A lone tryptophan sits beside a lysine on the surface of this target, a methionine--tRNA ligase from the Microgenomates group (possibly just one domain of it). Nearby lie further lysines, a loop of serine and threonines, and an aspartate-rich loop. The binder is an antibody Fv. Every structure and every effect on binding described here comes from computation, not measurement.

Target sequence: MKDIITFDDFMKLDIRIGEVTSAQNVETSTKLIQLSVNFGEEIGTRTILAGMQKWYAPEDFINNKFLFLVNLAPKKMAGSESQGMLMAADGDDKPKLIEAPSDIPNGSMIR

Starting design: VH: EVQLVQSGAEVKKPGASVKVSCKASGYTFTKYFMYWVRQAPGQGLEWIGEINAGSGKTNFNEKFKSRATLTVDTSTSTAYLELSSLRSEDTAVYYCARNDYRFYWGQGTLVTVSS VL: DIQMTQSPSSLSASVGDRVTITCKASQNVYIKLAWFQQKPGKAPKGLIRSADRLLSGVPSRFSGSGSGTDFTLTISSLQPEDFATYYCQQTYSESETFGQGTKVEIK

The two are predicted to dock like this:
Amino acid sequence: MKDIITFDDFMKLDIRIGEVTSAQNVETSTKLIQLSVNFGEEIGTRTILAGMQKWYAPEDFINNKFLFLVNLAPKKMAGSESQGMLMAADGDDKPKLIEAPSDIPNGSMIR
Amino acid sequence: EVQLVQSGAEVKKPGASVKVSCKASGYTFTKYFMYWVRQAPGQGLEWIGEINAGSGKTNFNEKFKSRATLTVDTSTSTAYLELSSLRSEDTAVYYCARNDYRFYWGQGTLVTVSS
Amino acid sequence: DIQMTQSPSSLSASVGDRVTITCKASQNVYIKLAWFQQKPGKAPKGLIRSADRLLSGVPSRFSGSGSGTDFTLTISSLQPEDFATYYCQQTYSESETFGQGTKVEIK
Repeated sequence: MKDIITFDDFMKLDIRIGEVTSAQNVETSTKLIQLSVNFGEEIGTRTILAGMQKWYAPEDFINNKFLFLVNLAPKKMAGSESQGMLMAADGDDKPKLIEAPSDIPNGSMIR
Repeated sequence: EVQLVQSGAEVKKPGASVKVSCKASGYTFTKYFMYWVRQAPGQGLEWIGEINAGSGKTNFNEKFKSRATLTVDTSTSTAYLELSSLRSEDTAVYYCARNDYRFYWGQGTLVTVSS
Repeated sequence: DIQMTQSPSSLSASVGDRVTITCKASQNVYIKLAWFQQKPGKAPKGLIRSADRLLSGVPSRFSGSGSGTDFTLTISSLQPEDFATYYCQQTYSESETFGQGTKVEIK
């Protein structure tokens, strides 16, 4: 178990429901899938790079909703900039995708 | 159960090429990457590269990029490493491994390069 | 390429000893680090993935720790079957490099 944190520490995280509107494998990488993610009007659309290429195809993401941490500092990866982080379960043999319900609005907060 | 069975030992002369096979069973071959790693006698492990068995997309250690070719035959669930322009320092045991959280390894293939 | 440096290169230890092996990456690899055990004449065997996740069937005396650039493999009480060479591997970058290995020998 990780170290105990305060509620104030938890409140620093901005986790949102985002809908993947397009996805493509990053051609220069065997690890990265580039996602275009719609977070609704407040946040808008972001480019997010996910280290999922070894286990998943772009089609596994398109038109599905997931949880994303949106207040990480942008990170350069494979010549692109990632503006958030996809959240997934750490499975025994691969990371496991966690799909959000299709009727949850884009940009919905996770608390 | 997952198994990776490699082709037998090979003896080659400098300048030749070698092609090592790795036959997979016990899983859906096209859903995983295949690693290739080598180990020279008395030395450590050296990553050669990887191939997506579904798409054929490859990625290499820069050291090997000009001489190594990775391919797959999805009809036989077999991955191949071909290494060209062999030198004595290419003498090693060559391993295939399925690149996932569980790290399944082949038994290794000894390639000896001698003049 | 990201360079992986293990320390020590070799060590001698007795059954029951606590053994610690370190692995240092030349760049941040976050938690994308695996540990392997290899006995003479055998293929490597996975021990730990993602810095600290013990693989199924690996004895609980093995543990991993660290993130970023500094990682540790610990054997809490060395057993006769643990005399082997241990390798770290970063799986973060496109070129997934190994450390040079640490040989654990009987004292």

Numbering runs sequentially along each chain, following no antibody scheme. Binder residues are marked heavy or light, and all others belong to the target. Each variant is built on, and compared with, the best design so far, initially the starting design.

Problem: What follows from light R49N in the framework together with light S93V in CDR-L3?

Solution: The pair is computed to be unfavorable. Light Arg49 forms a salt bridge with Asp90 and a hydrogen bond to the Gly91 backbone, and the shorter, neutral asparagine keeps neither. Light Arg53 also shifts from Asp90 to Gly91 and Asp92. Light position 93 only grazes Lys31 either way, so the lost pairing with Asp90 is the likelier cause.

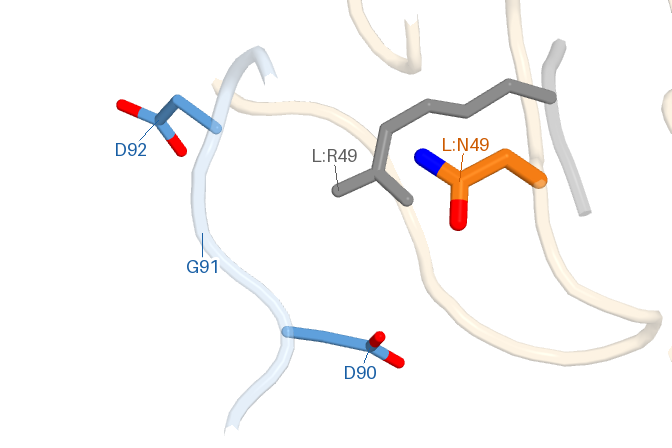
Light R49N beside target Asp90, Gly91 and Asp92, with the old side chain gray, the new one orange and the target's residues blue. Here and below, any dashes link polar atoms that lie close in one sampled model; a bond that most other predictions lack is treated as absent in the text.

Problem: How does heavy F33Y in CDR-H1 fare alongside light E94G in CDR-L3?

Solution: This variant is computed to be strongly unfavorable. Heavy Tyr33 still rests against Thr30 and Lys54 and adds a hydrogen bond to the Thr30 backbone. Glycine, however, cannot replace the hydrogen bonds from light Glu94 to Ser29 and Thr30, a loss that probably dominates.

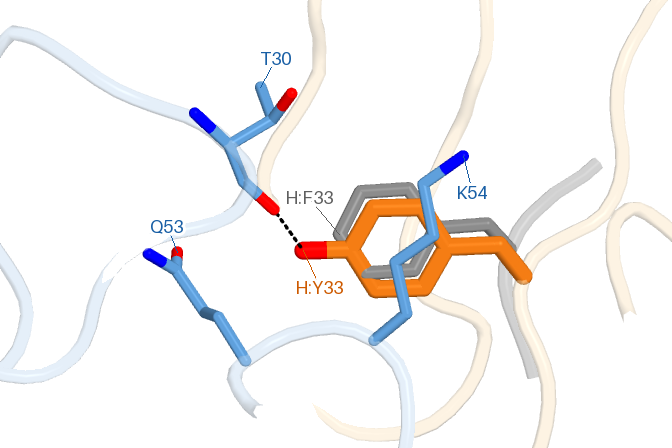
Heavy F33Y with target Thr30, Gln53 and Lys54.

Problem: Suppose heavy E50Q in CDR-H2 accompanies light R49Y. What happens?

Solution: The result is computed to be unfavorable. Heavy Gln50 keeps the hydrogen bond to Thr30 but loses the salt bridge to Lys54. Light Tyr49 still bonds to the Gly91 backbone but merely leans on Asp90. Both swaps remove a complementary charge, and a new salt bridge from heavy Arg98 to Asp93 apparently cannot compensate, especially with acidic heavy Asp100 now near Asp93 too.

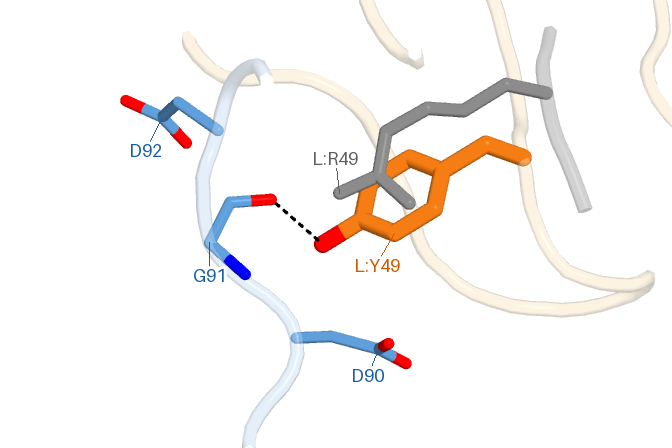
Light R49Y with target Asp90, Gly91 and Asp92.

Problem: What do the neighboring swaps light S93A and E94Y do?

Solution: They are computed to be strongly unfavorable. The variant cannot be placed reliably on the target, so its contacts are unknown. A bulky ring plausibly fits poorly where light Glu94 bonds to Ser29 and Thr30.

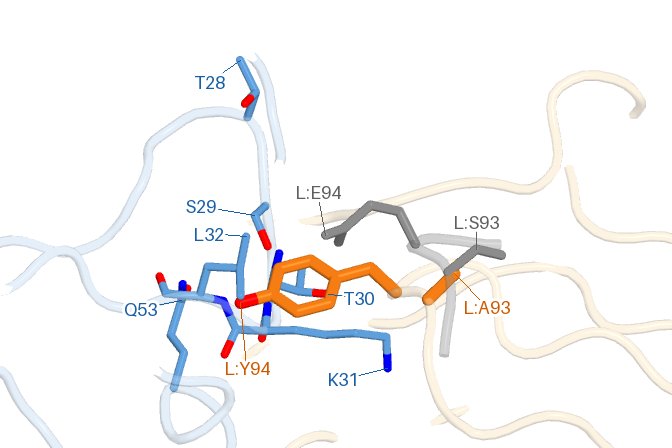
Light E94Y and S93A, laid onto the earlier design's pose, with target Ser29, Thr30 and Lys31.

Problem: What is the effect of introducing aromatics through heavy K57F in CDR-H2 and light T91W in CDR-L3?

Solution: The effect is computed to be unfavorable. Heavy Lys57 donates hydrogen bonds to Gln53 and the backbone of Val26, Glu27 and Ser29, whereas phenylalanine only lies against Ser29 and Thr30. The backbone bond from light position 91 to Lys31 survives, which points toward the missing lysine.

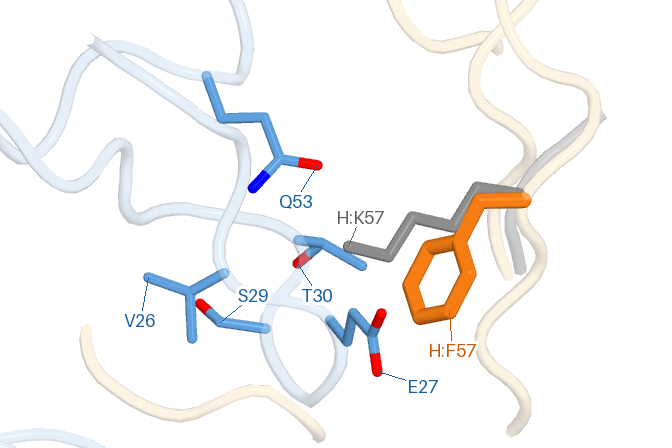
Heavy K57F with target Val26, Glu27, Ser29, Thr30 and Gln53.

Problem: How does a variant with heavy N59Y in CDR-H2 and light Y92P in CDR-L3 compare?

Solution: It is computed to be highly unfavorable. Beforehand, heavy Asn59 sits against Thr30, and light Tyr92 brushes Lys31 and Lys75. No dependable complex emerges afterward, so crowding by tyrosine or loop distortion by proline remains conjecture.

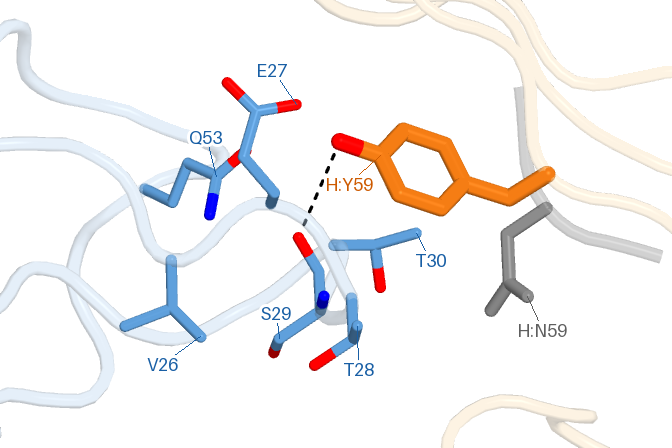
Heavy N59Y with target Val26 through Thr30 and Gln53.

Problem: What if aliphatic side chains replace rings, through heavy F33L and, in CDR-H3, heavy Y101V?

Solution: The change is computed to be strongly unfavorable. Heavy Tyr101 normally lies against Trp55 and the stretch from Gly91 to Pro95 while hydrogen bonding to Asp90, and heavy Phe33 covers Thr30 and Lys54. Smaller side chains probably cannot fill these spaces, though the variant's placement is too uncertain to confirm it.

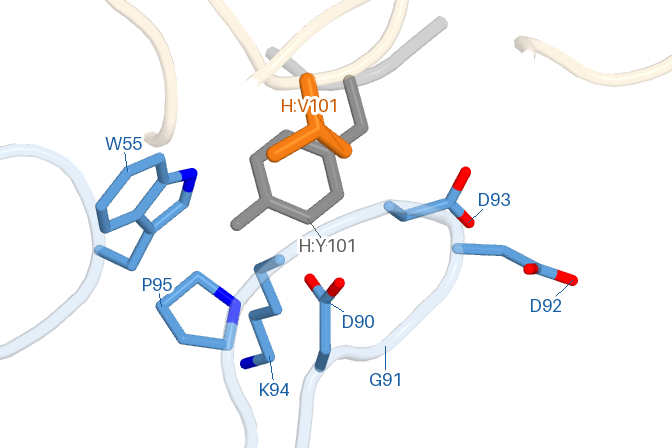
Heavy Y101V with target Trp55 and Asp90 through Pro95.

Problem: Heavy R102S in CDR-H3 and light E96Q in CDR-L3 each remove a charge. With what result?

Solution: Together they are computed to be strongly unfavorable. Heavy Ser102 trades arginine's packing against Asp93 for a hydrogen bond. Light Gln96 gives up salt bridges to Lys31 and Lys54, and the light Thr91 backbone releases Lys31 as well. Leaving Lys31 without these partners seems the larger cost.

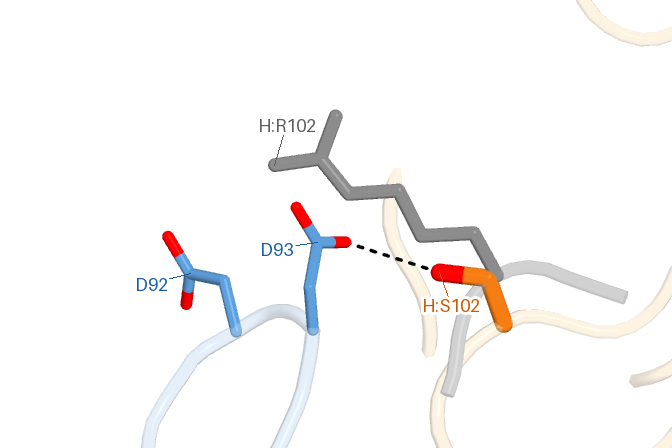
Heavy R102S with target Asp92 and Asp93.

Problem: What comes of changing CDR-H2 with both heavy K57G and N59D?

Solution: This combination is computed to be highly unfavorable. It yields no trustworthy arrangement to inspect. Glycine necessarily forfeits the side-chain hydrogen bonds of heavy Lys57, and aspartate may be unwelcome near a loop carrying Glu27.

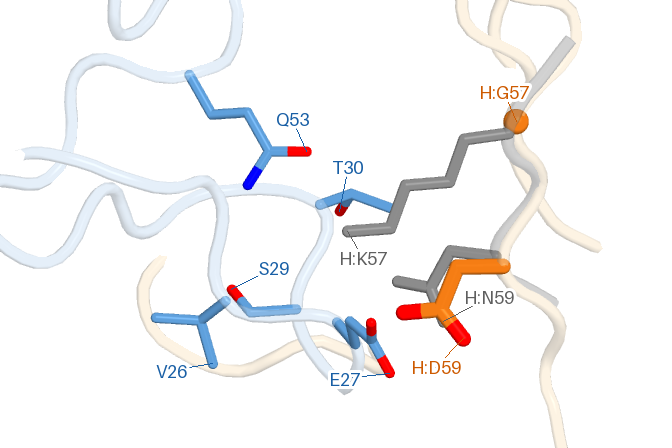
Heavy K57G and N59D with target Val26, Glu27, Ser29, Thr30 and Gln53.

Problem: How does heavy N59G perform with light Y30E in CDR-L1?

Solution: The pair is computed to be favorable, and this variant becomes the best design so far. Light Glu30 forms a salt bridge with Lys75, where tyrosine offers a hydrogen bond and packing. Light Tyr92 settles against Lys75, and light Glu94 against Lys31. Heavy Gly59 largely withdraws from Thr30, heavy Lys57 loses its bond to Glu27, and heavy Arg102 eases off Asp93. The new charge pair is a plausible explanation, but neither swap is tested alone.

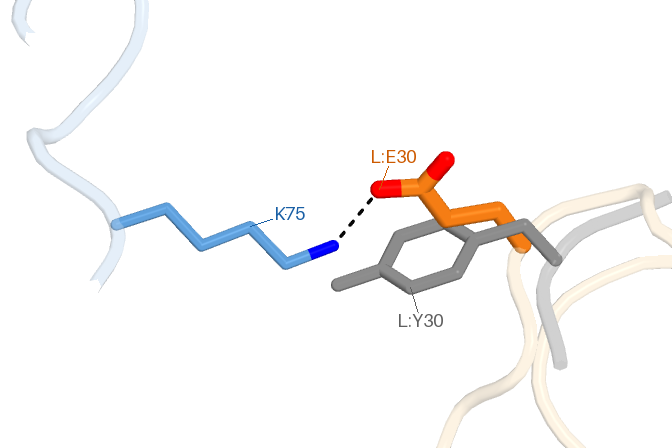
Light Y30E with target Lys75.

Problem: What happens when side chains grow through heavy F33W and, in CDR-H3, heavy D100E?

Solution: The variant is computed to be favorable, so both swaps join the best design so far. Heavy Trp33 covers Thr30 and Lys54 as phenylalanine does, while heavy position 100 moves from skimming Asp93 to skimming Lys54 and Trp55. Light Glu96 loses its salt bridge to Lys54. A broader ring or less repulsion from Asp93 might help, but the contacts do not clearly explain the gain.

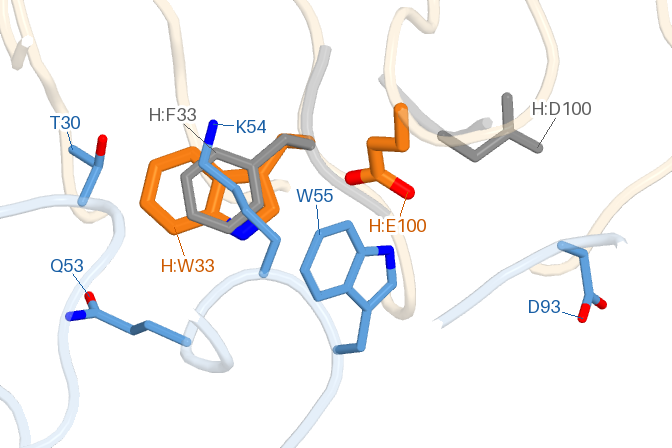
Heavy F33W and D100E with target Thr30, Lys54, Trp55 and Asp93.

Problem: What results from heavy Y101K combined with light Y92V?

Solution: The outcome is computed to be strongly unfavorable. Heavy Lys101 gains a salt bridge to Asp90 and lies along Asp92 to Lys94, but abandons Trp55, Gly91 and Pro95. Light Val92 loses tyrosine's hydrogen bond and packing with Lys75. Added charge pairing apparently cannot replace what these rings supply.

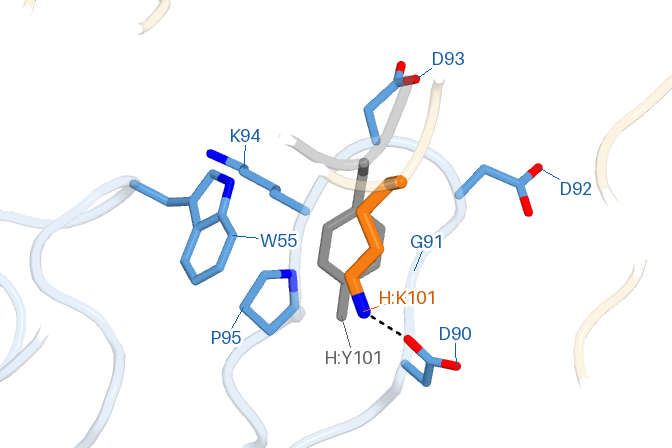
Heavy Y101K with target Trp55 and Asp90 through Pro95.

Problem: Where do heavy Y35L in CDR-H1 and heavy R102K leave the design?

Solution: They are computed to be roughly neutral and are not carried forward. Heavy Leu35 drops the hydrogen bond to Lys54, and light Tyr92 loses its packing with Lys75. Meanwhile heavy Lys102 meets Asp93, heavy Glu100 meets Trp55, and light Glu96 regains Lys54, so gains may offset losses.

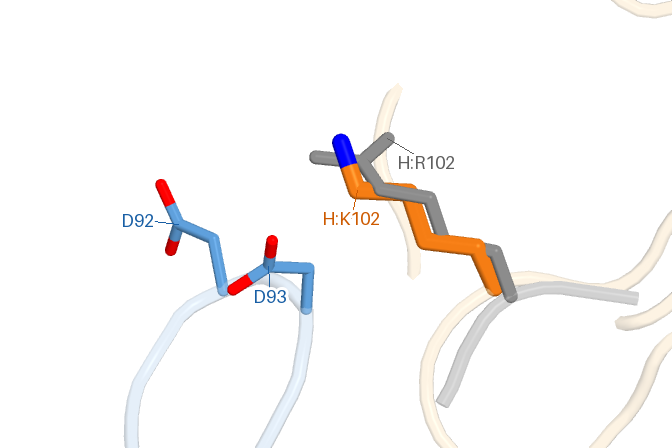
Heavy R102K with target Asp92 and Asp93.

Problem: Heavy G59N restores the original residue, while heavy Y32H alters CDR-H1. How does this fare?

Solution: It is computed to be unfavorable. Heavy Asn59 returns to Thr30, but heavy Glu50 loses its hold on that threonine, and light Tyr92 its hydrogen bond to Lys75. Heavy position 32 has no lasting contact either way. Glycine may leave heavy Glu50 more room, although an indirect effect of histidine is possible.

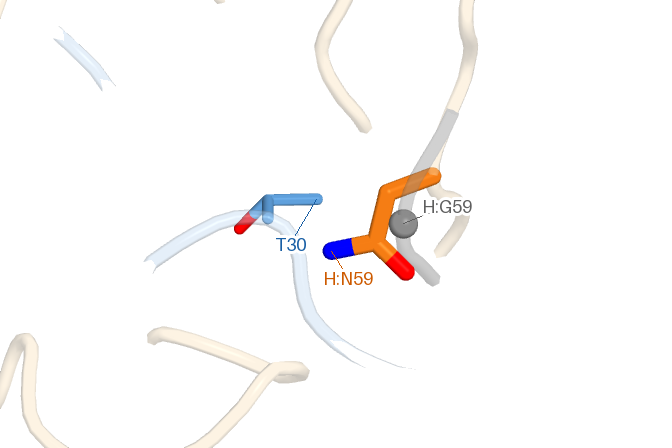
Heavy G59N with target Thr30.

Problem: What follows when tyrosines give way in heavy Y35F and Y101N?

Solution: These swaps are computed to be unfavorable. Heavy Phe35 lacks the hydroxyl that bonds to Lys54. Heavy Asn101 offers just a hydrogen bond to the Asp92 backbone in place of broad packing and the bond to Asp90. Since the earlier variant with heavy Leu35 holds level, heavy position 101 is the stronger suspect.

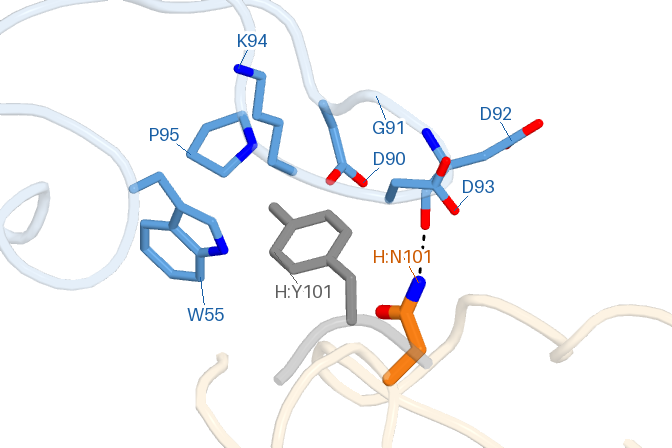
Heavy Y101N with target Trp55 and Asp90 through Pro95.

Problem: How about heavy Y101L, paired with heavy T58N in CDR-H2?

Solution: This too is computed to be unfavorable. Heavy Leu101 lies only against Asp93, while heavy position 58 stays at the fringe of Thr30. Hydrophobicity alone seems a poor substitute for tyrosine's flat ring and hydroxyl.

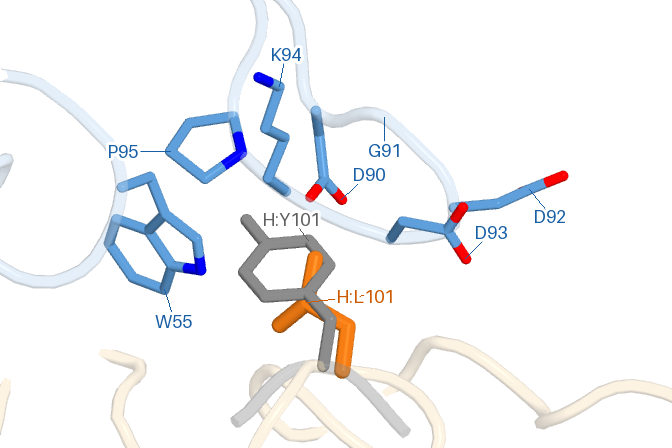
Heavy Y101L with target Trp55 and Asp90 through Pro95.

Problem: What do the nonpolar swaps heavy K57I and light E96A bring?

Solution: Their joint effect is computed to be strongly unfavorable. Heavy Ile57 loses the hydrogen bonds to Val26, Ser29 and Gln53, light Ala96 loses the salt bridge to Lys31, and heavy Tyr35 lets go of Lys54. Both swaps probably contribute, in keeping with earlier variants at these positions.

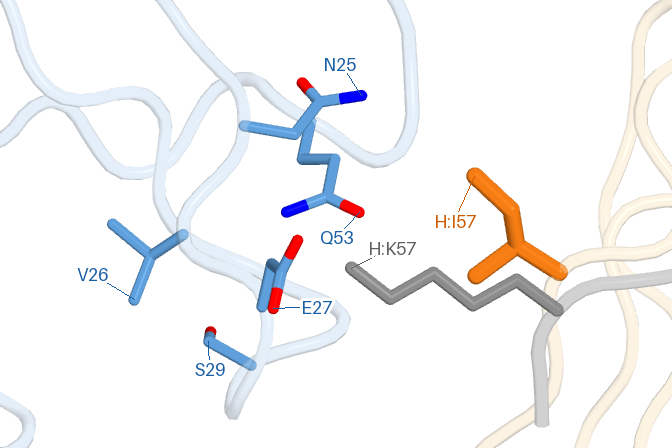
Heavy K57I with target Asn25, Val26, Glu27, Ser29 and Gln53.

The best design overall carries heavy F33W, N59G and D100E with light Y30E. It is computed to be far more favorable than the start, with a confidently predicted interface.

Final design: VH: EVQLVQSGAEVKKPGASVKVSCKASGYTFTKYWMYWVRQAPGQGLEWIGEINAGSGKTGFNEKFKSRATLTVDTSTSTAYLELSSLRSEDTAVYYCARNEYRFYWGQGTLVTVSS VL: DIQMTQSPSSLSASVGDRVTITCKASQNVEIKLAWFQQKPGKAPKGLIRSADRLLSGVPSRFSGSGSGTDFTLTISSLQPEDFATYYCQQTYSESETFGQGTKVEIK

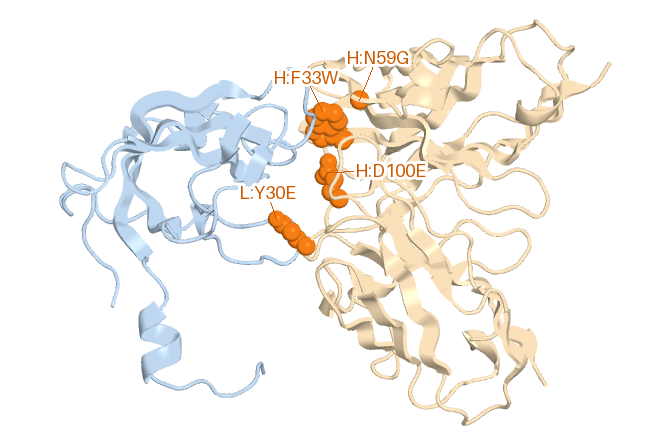
The whole final complex, with the target pale blue, the binder pale orange and the side chains that differ from the start as orange spheres.

For this target, the predictions favor matching charges: heavy Glu50 facing Lys54, light Glu96 facing Lys31, light Glu30 facing Lys75, and light Arg49 and Arg53 facing Asp90. Along the loop from Val26 to Thr30, they favor the hydrogen-bonding side chains of heavy Lys57 and light Glu94. Aromatics supply the main packing, with heavy Tyr101 between Trp55 and the acidic loop, heavy Trp33 over Thr30 and Lys54, and light Tyr92 against Lys75. Glycine appears to suit heavy position 59, while heavy positions 35 and 102 seem to allow some variation.

Because the swaps come in pairs, each individual preference is an inference. Taken together, the predictions argue against neutralizing the salt-bridging residues, putting glycine or hydrophobic side chains at heavy position 57 or light position 94, and exchanging heavy Tyr101 for a nonaromatic residue, even one of complementary charge.